User: The target is a YraN family protein from Membranihabitans: MVKLSTYELGQKGERIAAAYLRTKGYTIIALNWRQSTLEVDIIAQDQNILVFIEVKYRSDERYGRPAEFITERQMQNLAIAAGHYLEEHKFDGPCRFDVIGIVAKAPPHYSIRHYVDAFFPGW

The starting binder is a nanobody: QVQLVESGGGLVQAGGSLRLSCAASGSISSILIMGWYRQAPGKQREVVATSNSYGDTEYADSVKGRFTISRDNDKNTVDLQMNNLKPEDTADYYCRALVFRRDRRLLRYWGQGTQVTVSS

Co-folded model of the target and the binder:
Amino acid sequence: MVKLSTYELGQKGERIAAAYLRTKGYTIIALNWRQSTLEVDIIAQDQNILVFIEVKYRSDERYGRPAEFITERQMQNLAIAAGHYLEEHKFDGPCRFDVIGIVAKAPPHYSIRHYVDAFFPGW
Amino acid sequence: QVQLVESGGGLVQAGGSLRLSCAASGSISSILIMGWYRQAPGKQREVVATSNSYGDTEYADSVKGRFTISRDNDKNTVDLQMNNLKPEDTADYYCRALVFRRDRRLLRYWGQGTQVTVSS
């Protein structure tokens, strides 16, 4: 069995989530967006809404559902990164913050859960 | 509904120091990012320093080591301590605040600006 690094597991999860989002009609704007210390796993557009997405990948479902472990710090980090992205790109439309949880099942299967509007900054 | 008021600008000799202050007032919930921008004559407005609600700061390369941003979340103020000032720091300095609102939009606020002039 080949173990993937944390980085490789994250990239695999992002590719799975992006493929899923495309089947749901989203336009992928960016994957693994970075600026300085700021990171966003997926930036996508759902019609007129710009969506900032955190992807959680687990190789073992015994550790619970990924969305259940998004911390307040992770929510703040995503909100801060989104603020900088929106400022740089001068986007004035509505935005949303989603979480996509991916749990590995018996190979090659995955469980995907998309938590639309998982949180809102400042609430 | 947020108002930003800057203070602390003025005329200073090269090598000197100034402290700019910005106070946010109005219908304020949690401000995500506050910062300072500047616009020199004939140039585009540029970011100088930012401070987020989590305590992280960012600086333009031209001011690193000389300028320090500090933020008081309780008072909704952000200050810019400017040391070892150079003539190229001459500009109008603007406070900026970014806030996410319930209508799912990023709201962006500017102050009116404060002039800093650094003489040789």

Where do they meet?

Model: The site includes the target's helical stretch from R73 to E87, the loop and strand from D92 to F97, and D117 and F120 to W123 near the end of the chain. Numbering is sequential along each chain, with no antibody scheme. Every structure and outcome here is a computed prediction, and none is a laboratory measurement. Each step is compared with the template, the best design so far.

User: Binder S30, in CDR1, has no steady contact with the target. Is S30->Q an upgrade?

Model: No, it is predicted to be more of a sidegrade. Glutamine finds no steady partner either, which probably explains the tie. The template keeps S30.

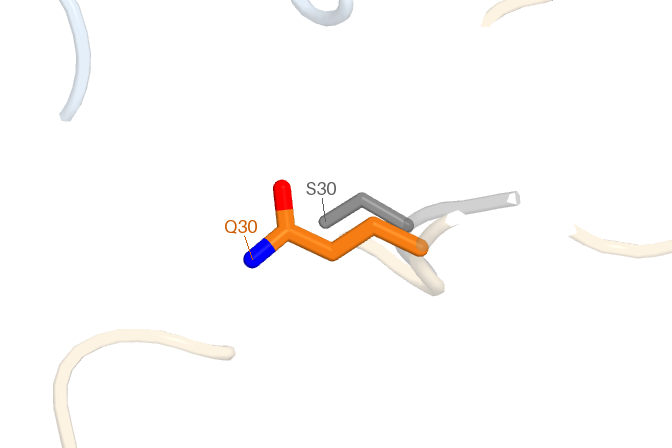
Binder S30->Q has no target residue near enough to draw; close-ups show the old side chain in gray, the new in orange and target residues in blue. Dashes in these pictures mark polar contacts in a single prediction; the text follows the consensus of the predictions, so the two can differ.

User: Binder R96, in CDR3, forms a salt bridge with target E87. Does R96->Y leave the target bound more firmly than the template does?

Model: No, less firmly in the prediction. Tyrosine makes no steady contact, and binder I33 loses target G83 and H84. Removing a positive partner for E87 is the likely cost, so R96 stays.

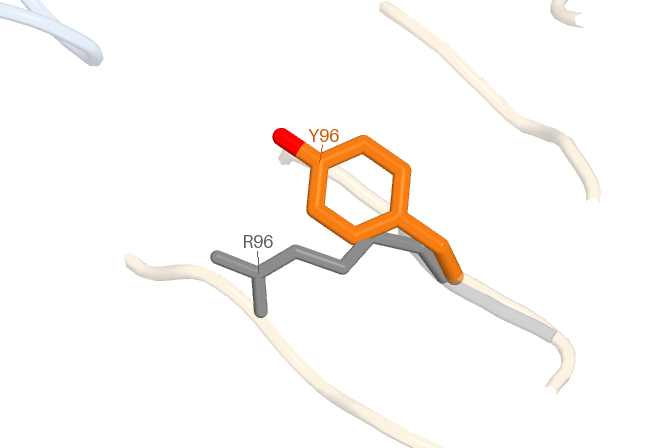
Binder R96->Y, with the old binder laid onto the new pose and no target residue near enough to draw.

User: Binder I33, in CDR1, rests against target G83 and H84. What would you anticipate from I33->V?

Model: A predicted improvement, and V33 enters the template. Valine itself has no steady contact, and binder Y37 and E58 lose their hydrogen bonds to the target. However, binder S29 now touches target F120 and hydrogen-bonds to the P121 backbone, while binder S30 meets P121. The smaller side chain may let CDR1 settle against the target's tail.

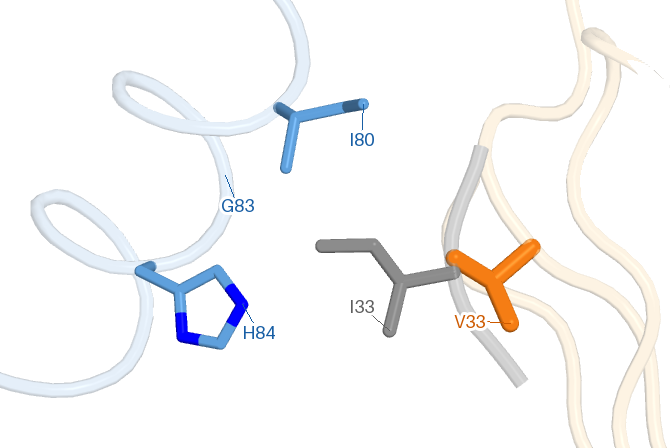
Binder I33->V with target I80, G83 and H84.

User: Binder R104, in CDR3, lies against target P94, F120 and W123, pairs backbones with C95 and forms a salt bridge with D117. Evaluate R104->Y: better binder, worse or equivalent?

Model: A far worse binder, as modelled. No reliable pose emerges, so there are no new contacts to describe. Tyrosine cannot supply the charge that D117 presumably needs, and R104 stays.

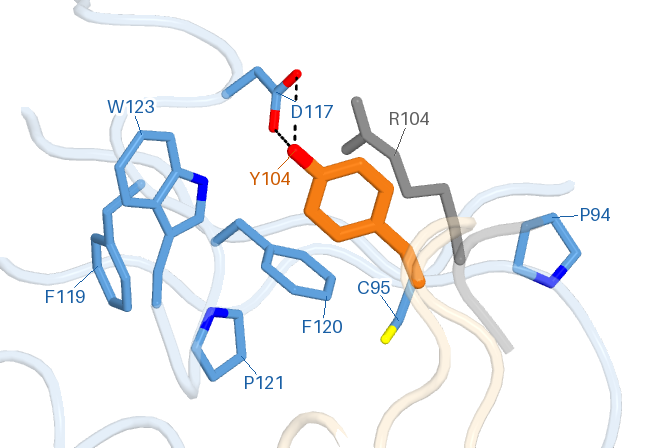
Binder R104->Y with target residues including P94, C95, D117 and F120.

User: Binder S29, in CDR1, touches target F120 and hydrogen-bonds to the P121 backbone. Does S29->Y improve binding, or is it a liability?

Model: It is a large predicted liability. Tyrosine still touches F120 but drops the hydrogen bond, and binder L32 and F100 lose target I80 and F97, respectively. The ring may be too bulky to sit here without disturbing its neighbours. S29 stays.

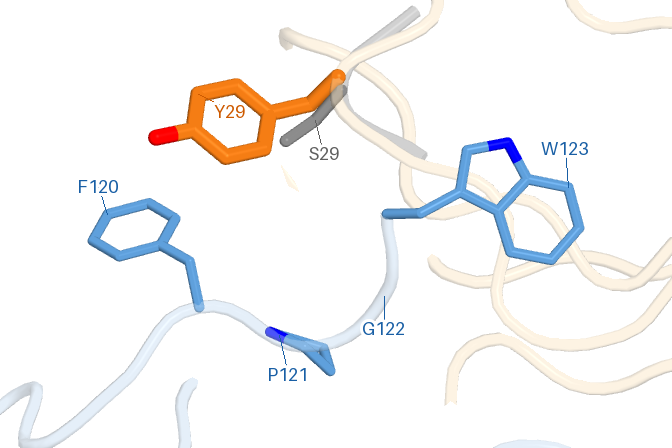
Binder S29->Y with target F120, P121, G122 and W123.

User: Binder L32, also in CDR1, sits against target A79 and I80. Is the binder improved by L32->F?

Model: It appears not; predicted binding worsens. Phenylalanine reaches the same residues, but binder S29 and S30 lose their hold on target F120 and P121. The larger side chain seems to displace the loop, so the template keeps leucine.

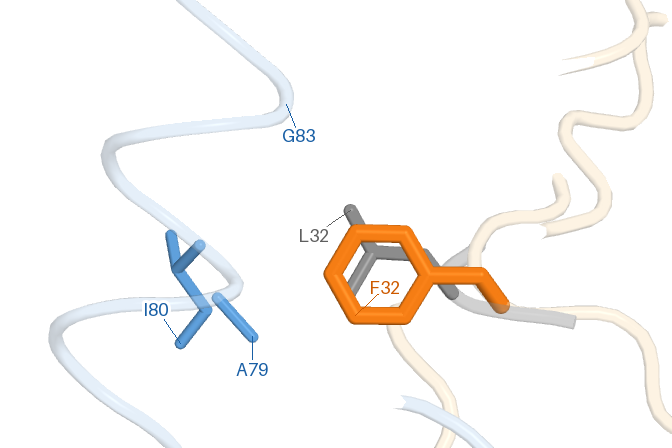
Binder L32->F with target A79, I80 and G83.

User: Binder R101, in CDR3, only grazes target F120. Is R101->D an upgrade?

Model: No, a predicted downgrade. Aspartate just brushes target F120 and W123, so its own contacts explain little. Binder S29 and S30 again lose F120 and P121, suggesting an indirect effect of reversing the charge. R101 stays.

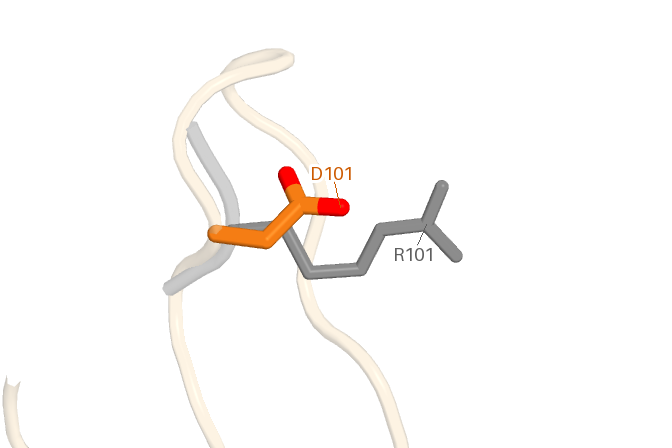
Binder R101->D, with no target residue near enough to draw.

User: Binder S30 now rests on target P121. Does S30->R make binding firmer?

Model: No, it is expected to be much less firm. Arginine touches target G122 instead, binder S29 loses F120 and P121, and binder R104 loses W123. Glutamine was tolerated when this position had no steady contact, but a long, charged side chain probably fits poorly now that it meets the target's tail. S30 stays.

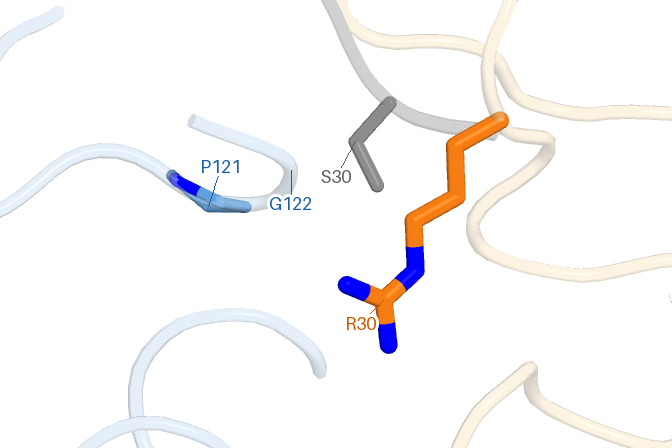
Binder S30->R with target P121 and G122.

User: Binder R104 still contacts target P94, C95, F120 and W123 and has its salt bridge with D117. What would you anticipate from R104->D?

Model: A steep predicted decline, with no trustworthy pose. Aspartate would put a negative charge near target D117, plausibly replacing attraction with repulsion. The template is unchanged.

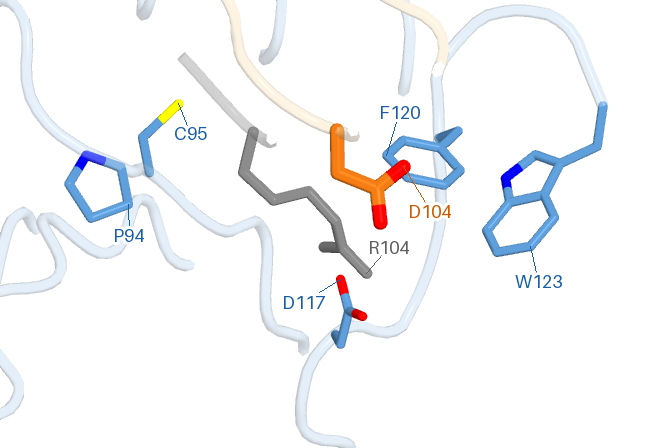
Binder R104->D with target P94, C95, D117, F120 and W123.

User: Binder F100, in CDR3, nestles among target A79, C95, F97, F120 and P121. How would you evaluate F100->Y?

Model: As a worse binder in the prediction. Tyrosine keeps those neighbours except A79, hydrogen-bonds to the target C95 backbone, and bonds to W123 through its own backbone. Yet the pose shifts, and binder S29 and S30 lose F120 and P121. Accommodating a hydroxyl in this largely nonpolar patch may cost more than the new bonds return. F100 stays.

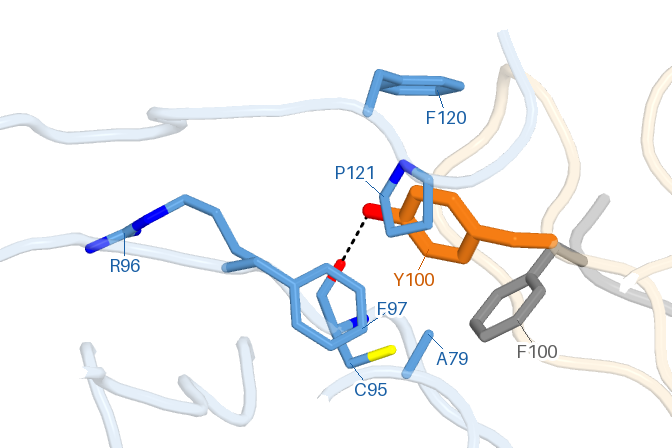
Binder F100->Y with target residues including C95, F97, F120 and P121.

User: Binder R108, in CDR3, forms a salt bridge with target E87. Does R108->L help binding, or is it a liability?

Model: It is a major liability, as computed. Leucine merely rests against E87, and binder Y54 and L98 lose target I80 and E87, respectively. It apparently gives up the salt bridge without covering enough surface to compensate. R108 stays.

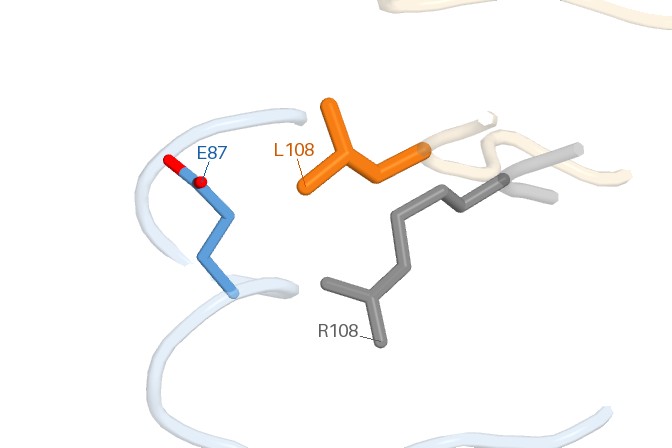
Binder R108->L with target E87.

User: Starting from that same salt bridge to target E87, is the binder improved by R108->F?

Model: It appears so in the prediction, and F108 joins the template. Phenylalanine lies across target G83, H84 and E87, while binder S30 gains a hydrogen bond to the P121 backbone as S29 loses its own. A broad, flat ring probably covers this helix face well enough to outweigh the lost charge.

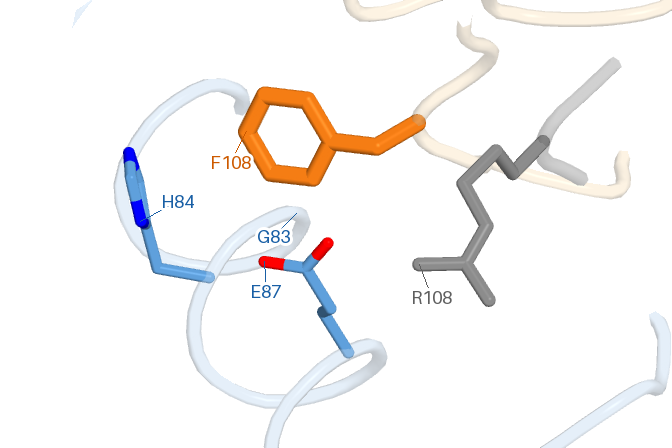
Binder R108->F with target G83, H84 and E87.

User: Binder Y54, in CDR2, leans on target E72 and Q76. Is Y54->N an upgrade?

Model: Yes, a predicted upgrade, and N54 is carried forward. Asparagine hydrogen-bonds to target N77, touches I80 and bonds to R73 through its own backbone. Binder I31 also pairs backbones with target W123. A compact polar residue seems to suit this end of the helix and may let the neighbouring loop seat differently.

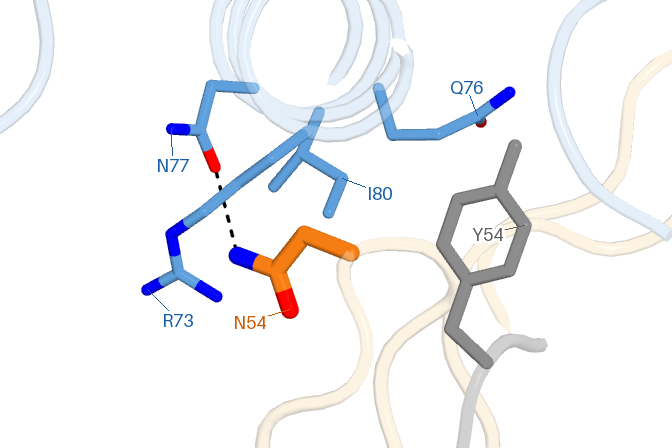
Binder Y54->N with target R73, Q76, N77 and I80, the old binder laid onto the new pose.

User: In this template, binder R104 touches target P94, hydrogen-bonds to C95 through both backbone and side chain, and forms a salt bridge with D117. Does R104->D bind more firmly here?

Model: No, far less firmly in the prediction. Aspartate keeps the P94 contact and the backbone pairing with C95, but the side-chain hydrogen bond and salt bridge vanish. Backbone pairing alone seems insufficient, and every replacement tried here points to a need for positive charge. R104 stays.

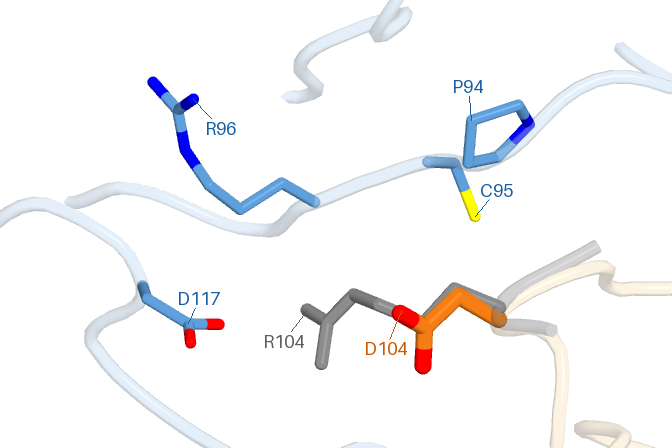
Binder R104->D with target P94, C95, R96 and D117.

User: Binder F108 currently lies against target H84 and E87. What would you anticipate from F108->I?

Model: A predicted decline. Isoleucine touches only E87, and binder L106 loses target C95. Like leucine, it fails to reach H84, which suggests that the ring's shape matters more than hydrophobicity alone. F108 stays.

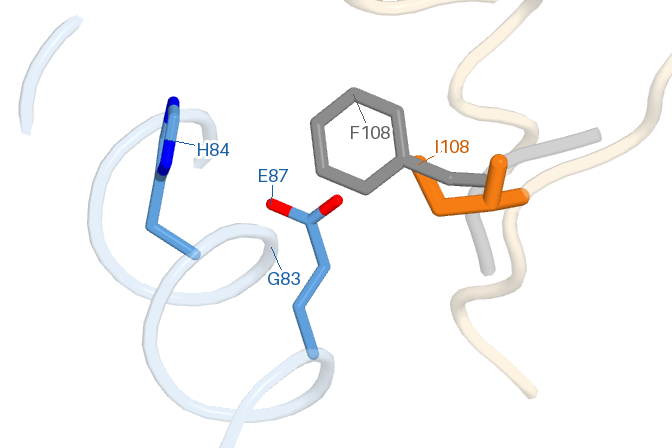
Binder F108->I with target G83, H84 and E87.

User: Which design comes out best overall?

Model: The one carrying I33->V, R108->F and Y54->N, which has a confidently modelled interface and is predicted to bind far better than the start: QVQLVESGGGLVQAGGSLRLSCAASGSISSILVMGWYRQAPGKQREVVATSNSNGDTEYADSVKGRFTISRDNDKNTVDLQMNNLKPEDTADYYCRALVFRRDRRLLFYWGQGTQVTVSS

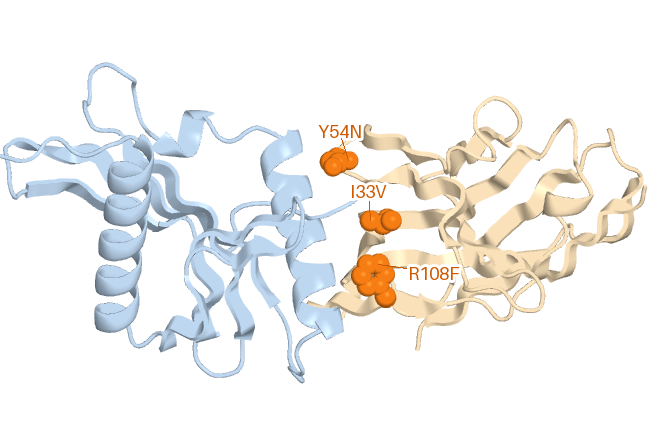
The final complex, with the target pale blue, the binder pale orange and the side chains that differ from the start as orange spheres.

User: What does this target want from a binder?

Model: The predictions favor arginine at binder 104, facing target D117 and pairing backbones with C95, and at binder 96, facing target E87. Along the target's helix, they favor a phenylalanine ring at binder 108 over H84 and E87, leucine at 32 and the modest valine at 33 near I80, and a compact polar asparagine at 54 beside N77. Against the target's tail, F120 to W123, they favor small serines at binder 29 and 30 and phenylalanine at 100.

They disfavor removing the positive charge at binder 96 or 104, reversing it at 101, adding bulk at 29, 30 or 32 once CDR1 meets that tail, adding a hydroxyl at 100, and using leucine or isoleucine at 108.